Biochemist: The target is mouse SS18-like protein 2, possibly just one domain of it: MSVIFAPDWLRGKAKVNQETIQRLLEENDQLIRCIVEYQNKGRANECVQYQHVLHRNLIYLATIADANTSSLTKAVE

The starting design is a 68-residue minibinder: NLLRLKKKIRRHFRDFIRLPRLYHEAVAAMAAGESEGTVDSKWAAAIRAAESGQRKMIRAVEEVEASN

A model of the two together, with the target as the first chain:
Amino acid sequence: MSVIFAPDWLRGKAKVNQETIQRLLEENDQLIRCIVEYQNKGRANECVQYQHVLHRNLIYLATIADANTSSLTKAVE
Amino acid sequence: NLLRLKKKIRRHFRDFIRLPRLYHEAVAAMAAGESEGTVDSKWAAAIRAAESGQRKMIRAVEEVEASN
């Protein structure tokens, strides 16, 4: 299950550390900037894949941060 | 420090539980072939919620790193 959620650079570790979380957050920041730029140019449909990646990353962050909150781990990927 | 960071992320993400709903509403609208304006509006709502939550998470990481 967790392998499907994790970006490729997270594979190979059983534990998630602070560096991993920070890299995900940095990637998300770049995704958001790209998505907003496309939306402002009227090209929203061209950034749908970036929206999917961003959502996957955010759900993954919520899942690893809250092992006791099952409602967040039920998110469809 | 990792535990503190996880707690901050959990609290912020729990407060933004609407993000998964907004994302899935945009996906559903696109799959249903709703108008381009409707689909674009739903994606815009999803990104605004994501941006807000992401900004709070970044701040949480910075605060944890500064306190260490």
């Amino acid at each position: 299950m967790s392998v499907i959620f994790a970006p490729d650079w997270l594979r190979g570790k059983a534990k998630v550390n602070q560096e991993t979380i920070q890299r995900l957050l940095e990637e998300n920041d770049q995704l958001i900037r790209c998505i907003v730029e496309y939306q402002n140019k009227g090209r929203a449909n061209e950034c749908v894949q970036y929206q999917h990646v961003l959502h996957r990353n955010l759900i993954y962050l919520a899942t690893i941060a809250d092992a006791n909150t099952s409602s967040l781990t039920k998110a469809v990927e | 420090n990792l535990l503190r960071l996880k707690k901050k992320i959990r609290r912020h993400f729990r407060d933004f539980i609407r993000l998964p709903r907004l994302y899935h509403e945009a996906v559903a609208a696109m799959a249903a072939g709703e108008s381009e304006g409707t689909v674009d509006s739903k994606w815009a709502a999803a990104i605004r919620a994501a941006e807000s939550g992401q900004r709070k998470m970044i701040r949480a990481v910075e605060e944890v790193e500064a306190s260490n």

Where do they meet?

Structural biologist: The binder's two helices lie against a helical surface of the target, where nonpolar Ile21, Leu25, Ile32, Val48 and Leu58 sit among polar residues such as His52, His55 and Asp66. Every structure and ranking here is computed, not measured.

Biochemist: Each mutant is made from, and compared with, the best design so far, the incumbent. What does p.Leu5Ile do?

Structural biologist: Binder Leu5, in the first helix, touches target Gln18 and Ile21. Predicted binding is unchanged, so the start remains the incumbent. Isoleucine reaches the same residues, which probably makes the isomers interchangeable.

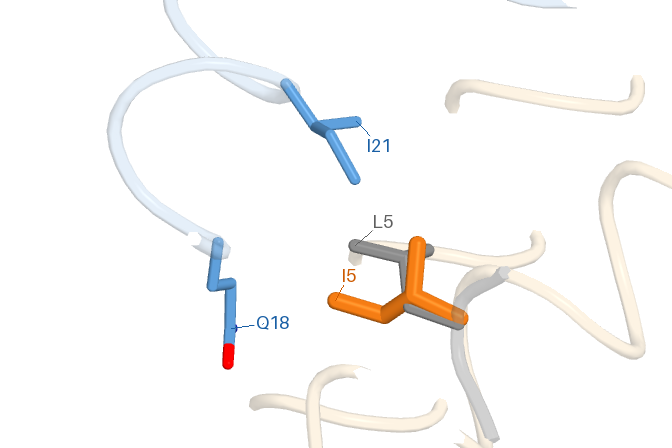
The p.Leu5Ile replacement beside target Gln18 and Ile21, with the old side chain gray, the new one orange and target residues blue. Throughout, dashed lines are the polar contacts of just the one model drawn; some don't hold up in repeat predictions, and the text doesn't count them.

Biochemist: What about p.Phe13Lys, p.Tyr23Phe and p.Ala44Asn together?

Structural biologist: In the binder's first helix, Phe13 lies against target Leu58, Ile59 and Ala62, while Tyr23 touches target His55 and hydrogen-bonds to His52. Ala44, in its second helix, grazes target Gln39. The mutant ranks about the same and is set aside. Lys13 forms a salt bridge with target Asp66, Phe23 shifts to target Ile35, Gln51 and Leu54, and Asn44 stays marginal. Gains may offset losses.

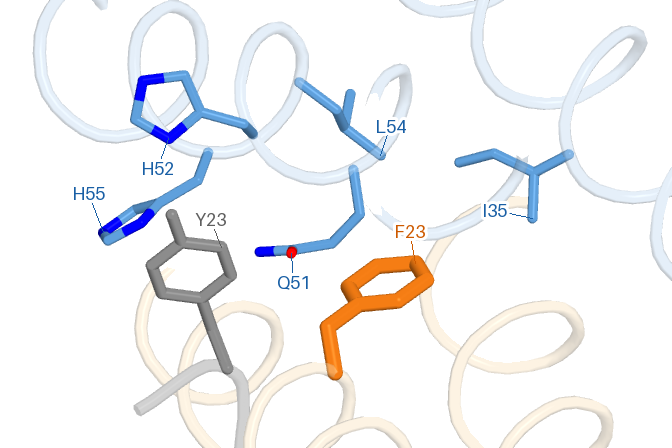
The p.Tyr23Phe replacement with target Ile35, Gln51, His52, Leu54 and His55.

Biochemist: And p.Tyr23Phe with p.Ile47Leu?

Structural biologist: Binder Tyr23 meets those target histidines, and Ile47, in the second helix, rests on target Ile32 and Ile35. Computed binding goes down sharply, and the incumbent stays. The binder cannot be placed reliably, so contacts cannot explain why such conservative replacements cost so much.

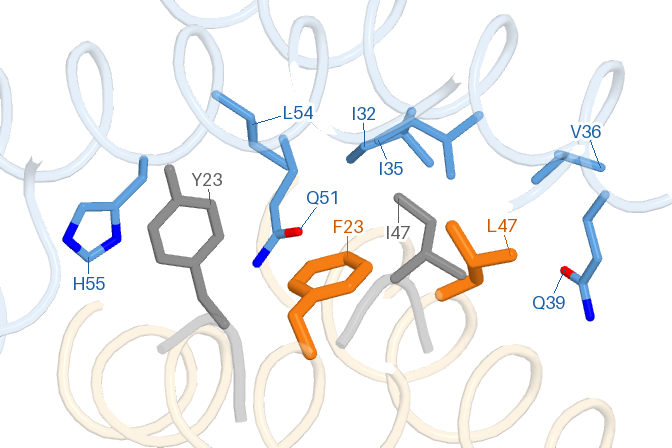
The p.Ile47Leu and p.Tyr23Phe replacements, with target residues including Ile32, Ile35 and His55.

Biochemist: How about p.Lys6Leu with p.Ile47Glu?

Structural biologist: Binder Lys6 touches target Ala65, and Ile47 sits on the target isoleucines. This mutant ranks far worse and is dropped. Its pose is uncertain too. A carboxylate on a nonpolar patch could be costly, but this pair alone cannot assign blame.

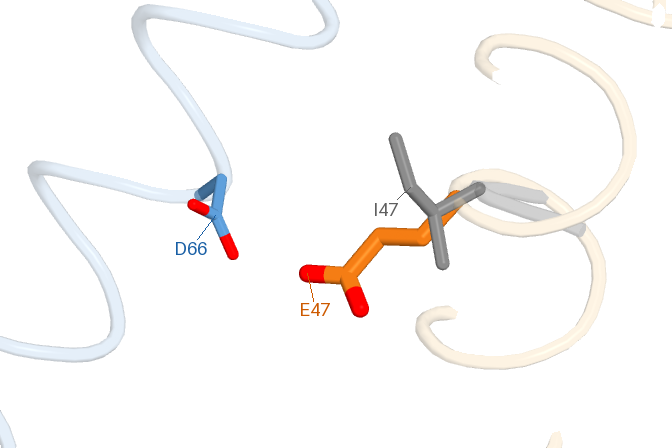
The p.Ile47Glu replacement and target Asp66, with the old binder laid onto the new pose.

Biochemist: And p.Lys6Leu alone?

Structural biologist: Replacing only that lysine beside target Ala65 ranks slightly better, giving a new incumbent. Binder Leu6 nestles among target Ile21, Ile64, Ala65 and Asn68, a largely nonpolar spot that likely suits it better than a charge. That points to Glu47 as the problem in the preceding pair.

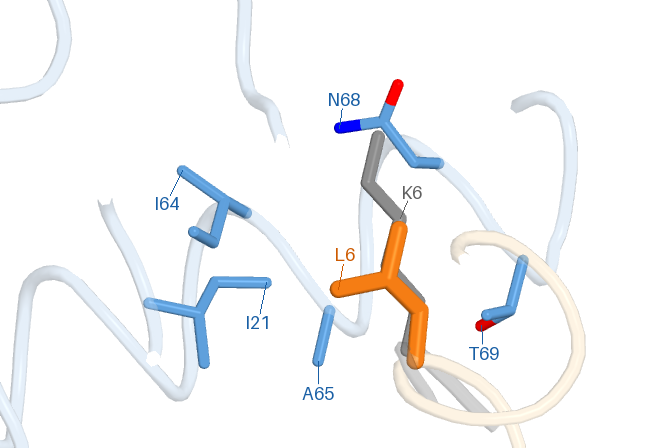
The p.Lys6Leu replacement among target Ile21, Ile64, Ala65, Asn68 and Thr69.

Biochemist: What does p.Ile47Leu do on that background?

Structural biologist: Binder Ile47 contacts target Ile32 and Ile35. Predicted affinity is slightly higher, and the replacement is kept. Leucine holds those contacts and adds target Val36, perhaps because it branches farther from the backbone. So leucine here is not harmful in itself, despite its earlier showing with Phe23.

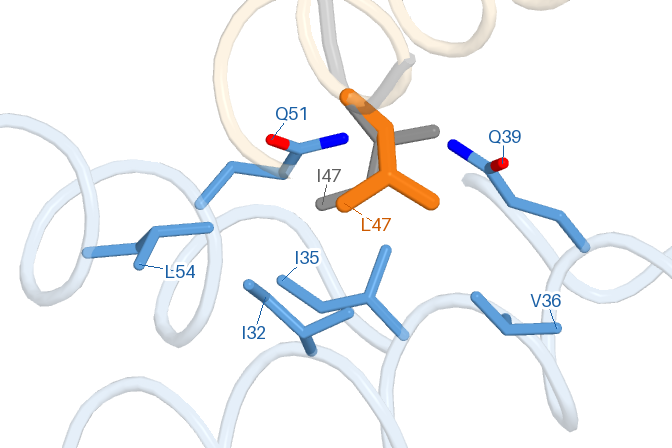
The p.Ile47Leu replacement, with target residues including Ile32, Ile35 and Val36.

Biochemist: What happens with p.Ala44Arg and p.Gln54Asn?

Structural biologist: Binder Ala44 just reaches target Gln39. Binder Gln54 lies against target Leu25, Asn28 and Ile32, hydrogen-bonding to Asn28 and the Leu25 backbone. Computed binding holds level, so neither is kept. Arg44 bonds to the backbone of target Gln39, while Asn54 retains glutamine's hydrogen bonds but trades packing against target Leu25 for Leu58. The effects may be small or may cancel.

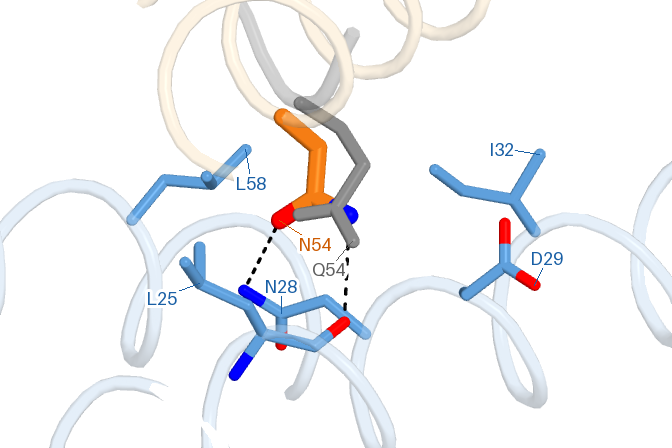
The p.Gln54Asn replacement with target Leu25, Asn28, Asp29, Ile32 and Leu58.

Biochemist: And p.Phe16Val, p.Glu51Ala and p.Ile58Arg?

Structural biologist: Binder Phe16, Glu51 and Ile58 touch target Ala62, Ile32 and Leu25, respectively. The mutant is predicted to bind slightly better, and all three carry forward. Val16 meets target Leu58, Ile59 and Ala62, Ala51 only brushes Ile32, and Arg58 keeps Leu25 while forming a salt bridge with target Asp29. Removing an acid and adding a base may suit this acidic stretch of the target, though no replacement is isolated.

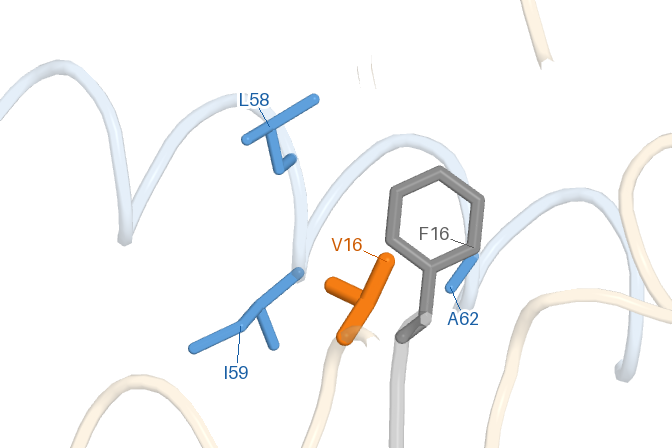
The p.Phe16Val replacement beside target Leu58, Ile59 and Ala62.

Biochemist: What about p.Pro20Asp with p.Ala44Arg?

Structural biologist: Binder Pro20, within the first helix, touches target Ile59, and Ala44 skims target Gln39. Predicted binding is improved, making this the incumbent. Asp20 keeps the Ile59 contact and hydrogen-bonds to target His55, while Arg44 again reaches the Gln39 backbone. Losing proline may also steady the helix. Arg44 brings no gain alongside Asn54, which hints at Asp20, but the credit belongs to the pair.

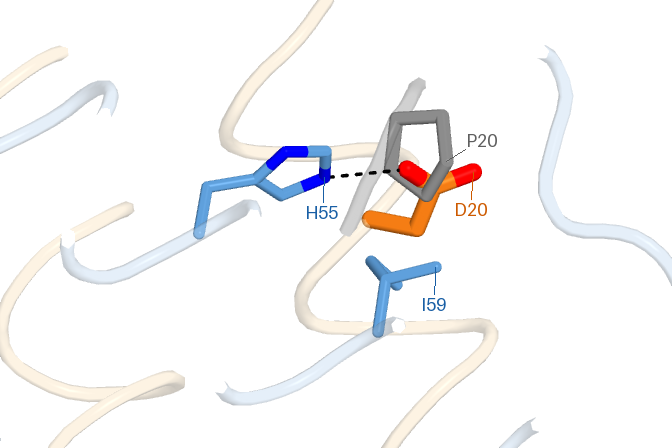
The p.Pro20Asp replacement with target His55 and Ile59, the old binder laid onto the new pose.

Biochemist: How does p.Arg10Lys fare?

Structural biologist: Binder Arg10 hydrogen-bonds to target Thr69. Predicted affinity is about the same, and arginine stays. Lysine also bonds to Thr69 and pairs with target Asp66, so either long cation seems to serve.

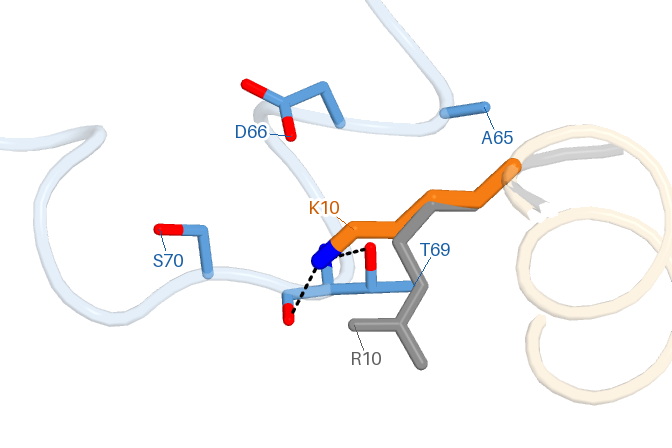
The p.Arg10Lys replacement near target Ala65, Asp66, Thr69 and Ser70.

Biochemist: And p.Leu5Ile combined with p.Gly53Val?

Structural biologist: Binder Leu5 touches target Gln18 and Ile21, whereas Gly53, in the second helix, has no lasting contact. Computed binding goes up, and both are kept. Ile5 retains Gln18, Val53 grazes target Leu58, and binder Met57 gains target Ala62. Since p.Leu5Ile alone is neutral in the starting design, valine is the likelier cause, perhaps by replacing a flexible glycine within a helix.

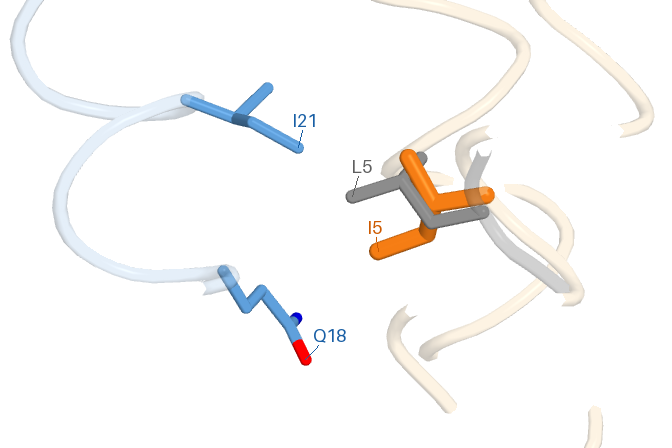
The p.Leu5Ile replacement next to target Gln18 and Ile21.

Biochemist: What does p.Val61Leu do?

Structural biologist: Binder Val61 sits at the edge of contact with target Ile21, Gln22 and Leu25. The ranking hardly moves, so valine stays. Leucine settles against target Gln18, Gln22 and Leu25, but binder Glu65 loses its hydrogen bond to Gln22, possibly an even trade.

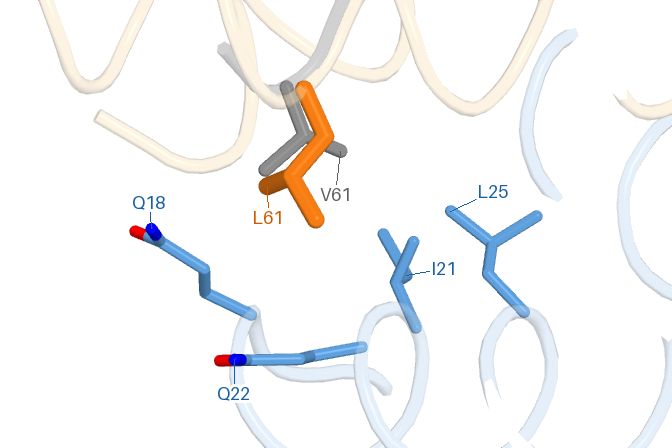
The p.Val61Leu replacement with target Gln18, Ile21, Gln22 and Leu25.

Biochemist: And p.Tyr23Glu?

Structural biologist: Binder Tyr23 leans on target His52 and His55, hydrogen-bonding to the former. This mutant is predicted to bind worse and is discarded. Glutamate bonds to both histidines, yet binder Asp20 loses His55 and binder Met30 loses target Val48. Another acid one turn from Asp20 may repel it and compete for its partner.

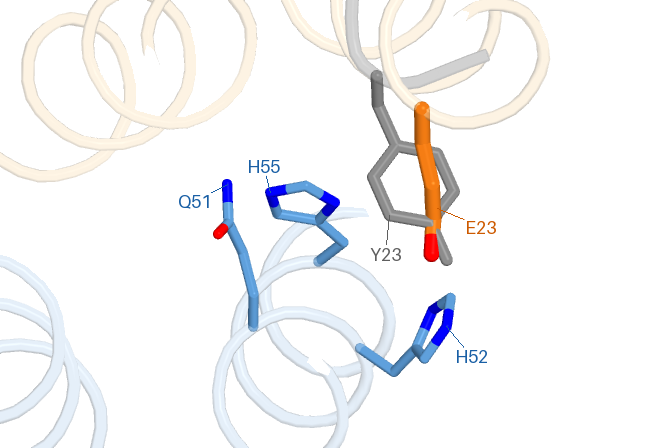
The p.Tyr23Glu replacement beside target Gln51, His52 and His55.

Biochemist: What about going back, with p.Ile5Leu?

Structural biologist: Binder Ile5 touches target Gln18. Predicted binding is unchanged, and isoleucine remains. Leucine regains target Ile21, while binder Glu65 loses its bonds to target Gln18 and Gln22. With position 5 again indifferent, the earlier gain is best attributed to Val53.

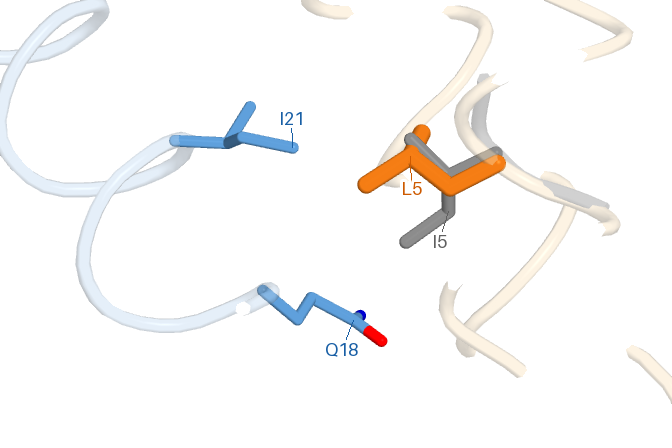
The p.Ile5Leu replacement with target Gln18 and Ile21.

Biochemist: And the reversal p.Leu47Ile?

Structural biologist: Binder Leu47 covers target Ile32, Ile35 and Val36. The mutant ranks level with the incumbent, which stands. Isoleucine gives up Val36, so leucine's slight earlier advantage apparently depends on the surrounding sequence.

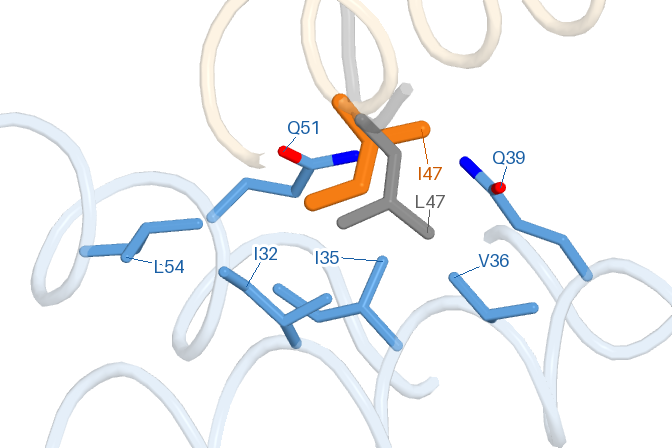
The p.Leu47Ile replacement, with target residues including Ile32, Ile35 and Val36.

Biochemist: How do p.Tyr23Phe, p.Thr38Val and p.Arg48Ala fare together?

Structural biologist: Binder Tyr23 engages the target histidines, while Thr38 and Arg48, in the second helix, have no consistent target partner. Computed binding is about the same, and none is adopted. Phe23 still lies against both histidines without the hydrogen bond, and Val38 and Ala48 stay out of contact. The tyrosine hydroxyl looks dispensable here.

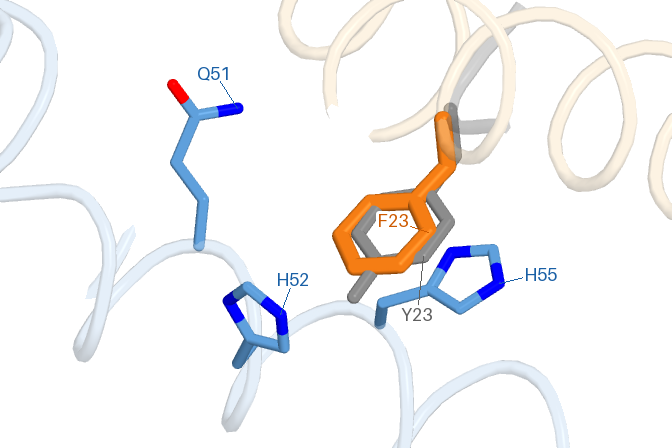
The p.Tyr23Phe replacement near target Gln51, His52 and His55.

Biochemist: What about p.Tyr23Gly, p.Met57Tyr and p.Glu65His?

Structural biologist: Besides binder Tyr23 on the histidines, Met57 touches target Leu61 and Ala62, and Glu65 bonds to target Gln18 and Gln22. Predicted affinity barely shifts, so the incumbent holds. Gly23 scarcely reaches target His55, Tyr57 spreads over target Leu25, Leu58 and Leu61, and His65 keeps the Gln18 bond. The new ring may compensate for the lost one. Binder Asp20 and Met30 lose the same contacts as with Glu23, so those losses alone may not explain that mutant's decline.

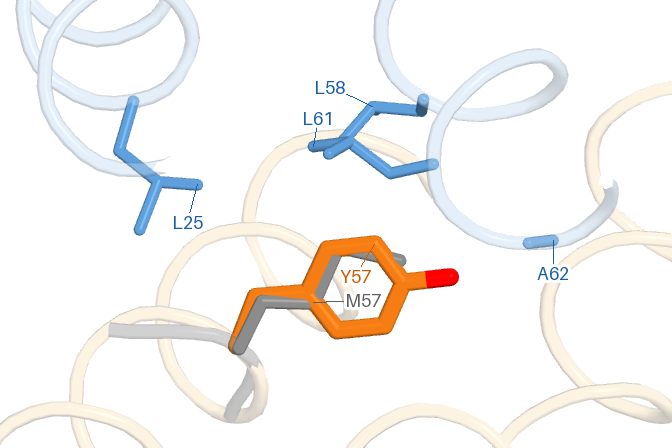
The p.Met57Tyr replacement among target Leu25, Leu58, Leu61 and Ala62.

Biochemist: And p.Leu47Lys with p.Arg58Lys?

Structural biologist: Binder Leu47 sits on target Ile32, Ile35 and Val36, and Arg58 pairs with target Asp29. Predicted binding is unchanged, and neither carries forward. Lys58 preserves the salt bridge, and Lys47 still touches Ile35 and Val36. Its long aliphatic stem probably stands in for leucine, and its charge may suit the target's Asp29 region better than glutamate's does.

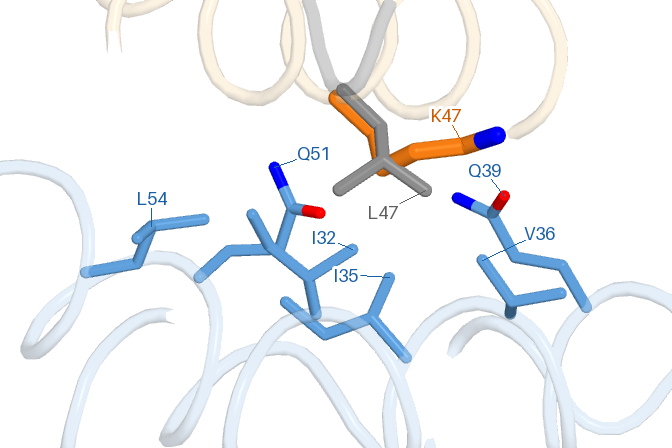
The p.Leu47Lys replacement, with target residues including Ile32, Ile35 and Val36.

Biochemist: What does p.Trp43Ser do?

Structural biologist: Binder Trp43, in the second helix, lies across target Val48, Gln51 and His52, with its backbone hydrogen-bonded to Gln51. Predicted binding is reduced, so tryptophan stays. Serine keeps only the backbone bond, and binder Leu47 loses target Ile32, suggesting that the indole's broad surface matters.

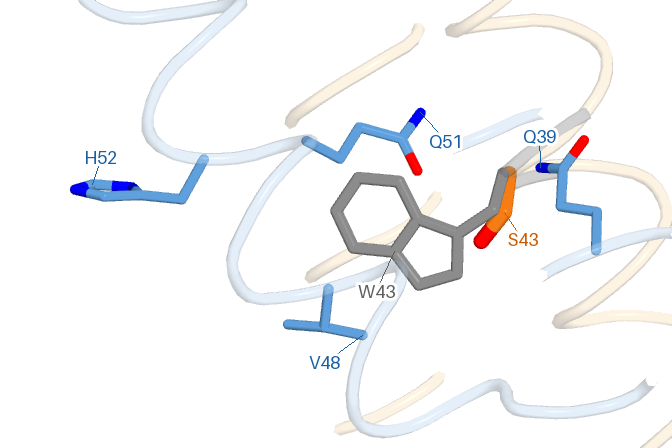
The p.Trp43Ser replacement with target Gln39, Val48, Gln51 and His52.

Biochemist: Which design ranks best overall?

Structural biologist: The incumbent carrying p.Leu5Ile, p.Lys6Leu, p.Phe16Val, p.Pro20Asp, p.Ala44Arg, p.Ile47Leu, p.Glu51Ala, p.Gly53Val and p.Ile58Arg. It ranks far better than the start, and its interface is predicted with confidence.

Its sequence is: NLLRILKKIRRHFRDVIRLDRLYHEAVAAMAAGESEGTVDSKWRAALRAAASVQRKMRRAVEEVEASN

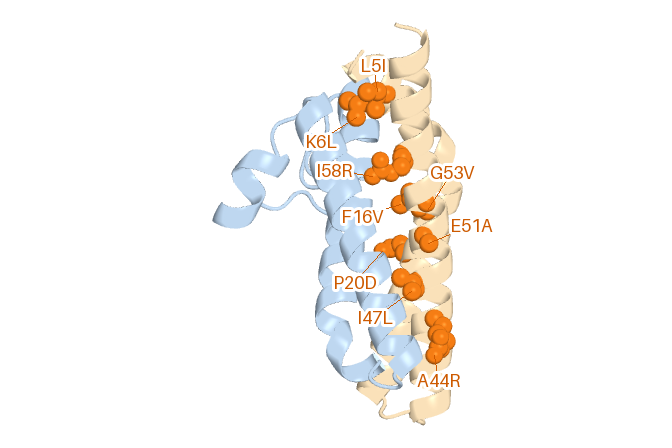
The whole final complex, with the target pale blue, the binder pale orange and side chains that differ from the start as orange spheres.

Biochemist: So what does this target want from a binder?

Structural biologist: The predictions favor nonpolar coverage from both binder helices: leucine at 6 against target Ile64 and Ala65, tryptophan at 43 across target Val48, Gln51 and His52, and an aliphatic chain at 47 on the patch around target Ile35. They also favor valine over glycine at 53, though it hardly meets the target.

Around that core, the best model places binder Asp20 and Tyr23 at the target histidines, Arg44 at target Gln39, Gln54 at target Asn28 and a cation at 58 opposite target Asp29. Support for Asp20, Arg44 and Arg58, as for Val16 and Ala51, comes only from combined replacements. Conservative swaps at binder positions 5, 10 and 61 make little difference.

The predictions disfavor shrinking Trp43 to serine and placing glutamate at 23 or, apparently, 47. They also caution against assuming that tolerated replacements combine safely: Phe23 and Leu47 rank far worse together in the starting design, yet coexist without a predicted penalty in the improved one.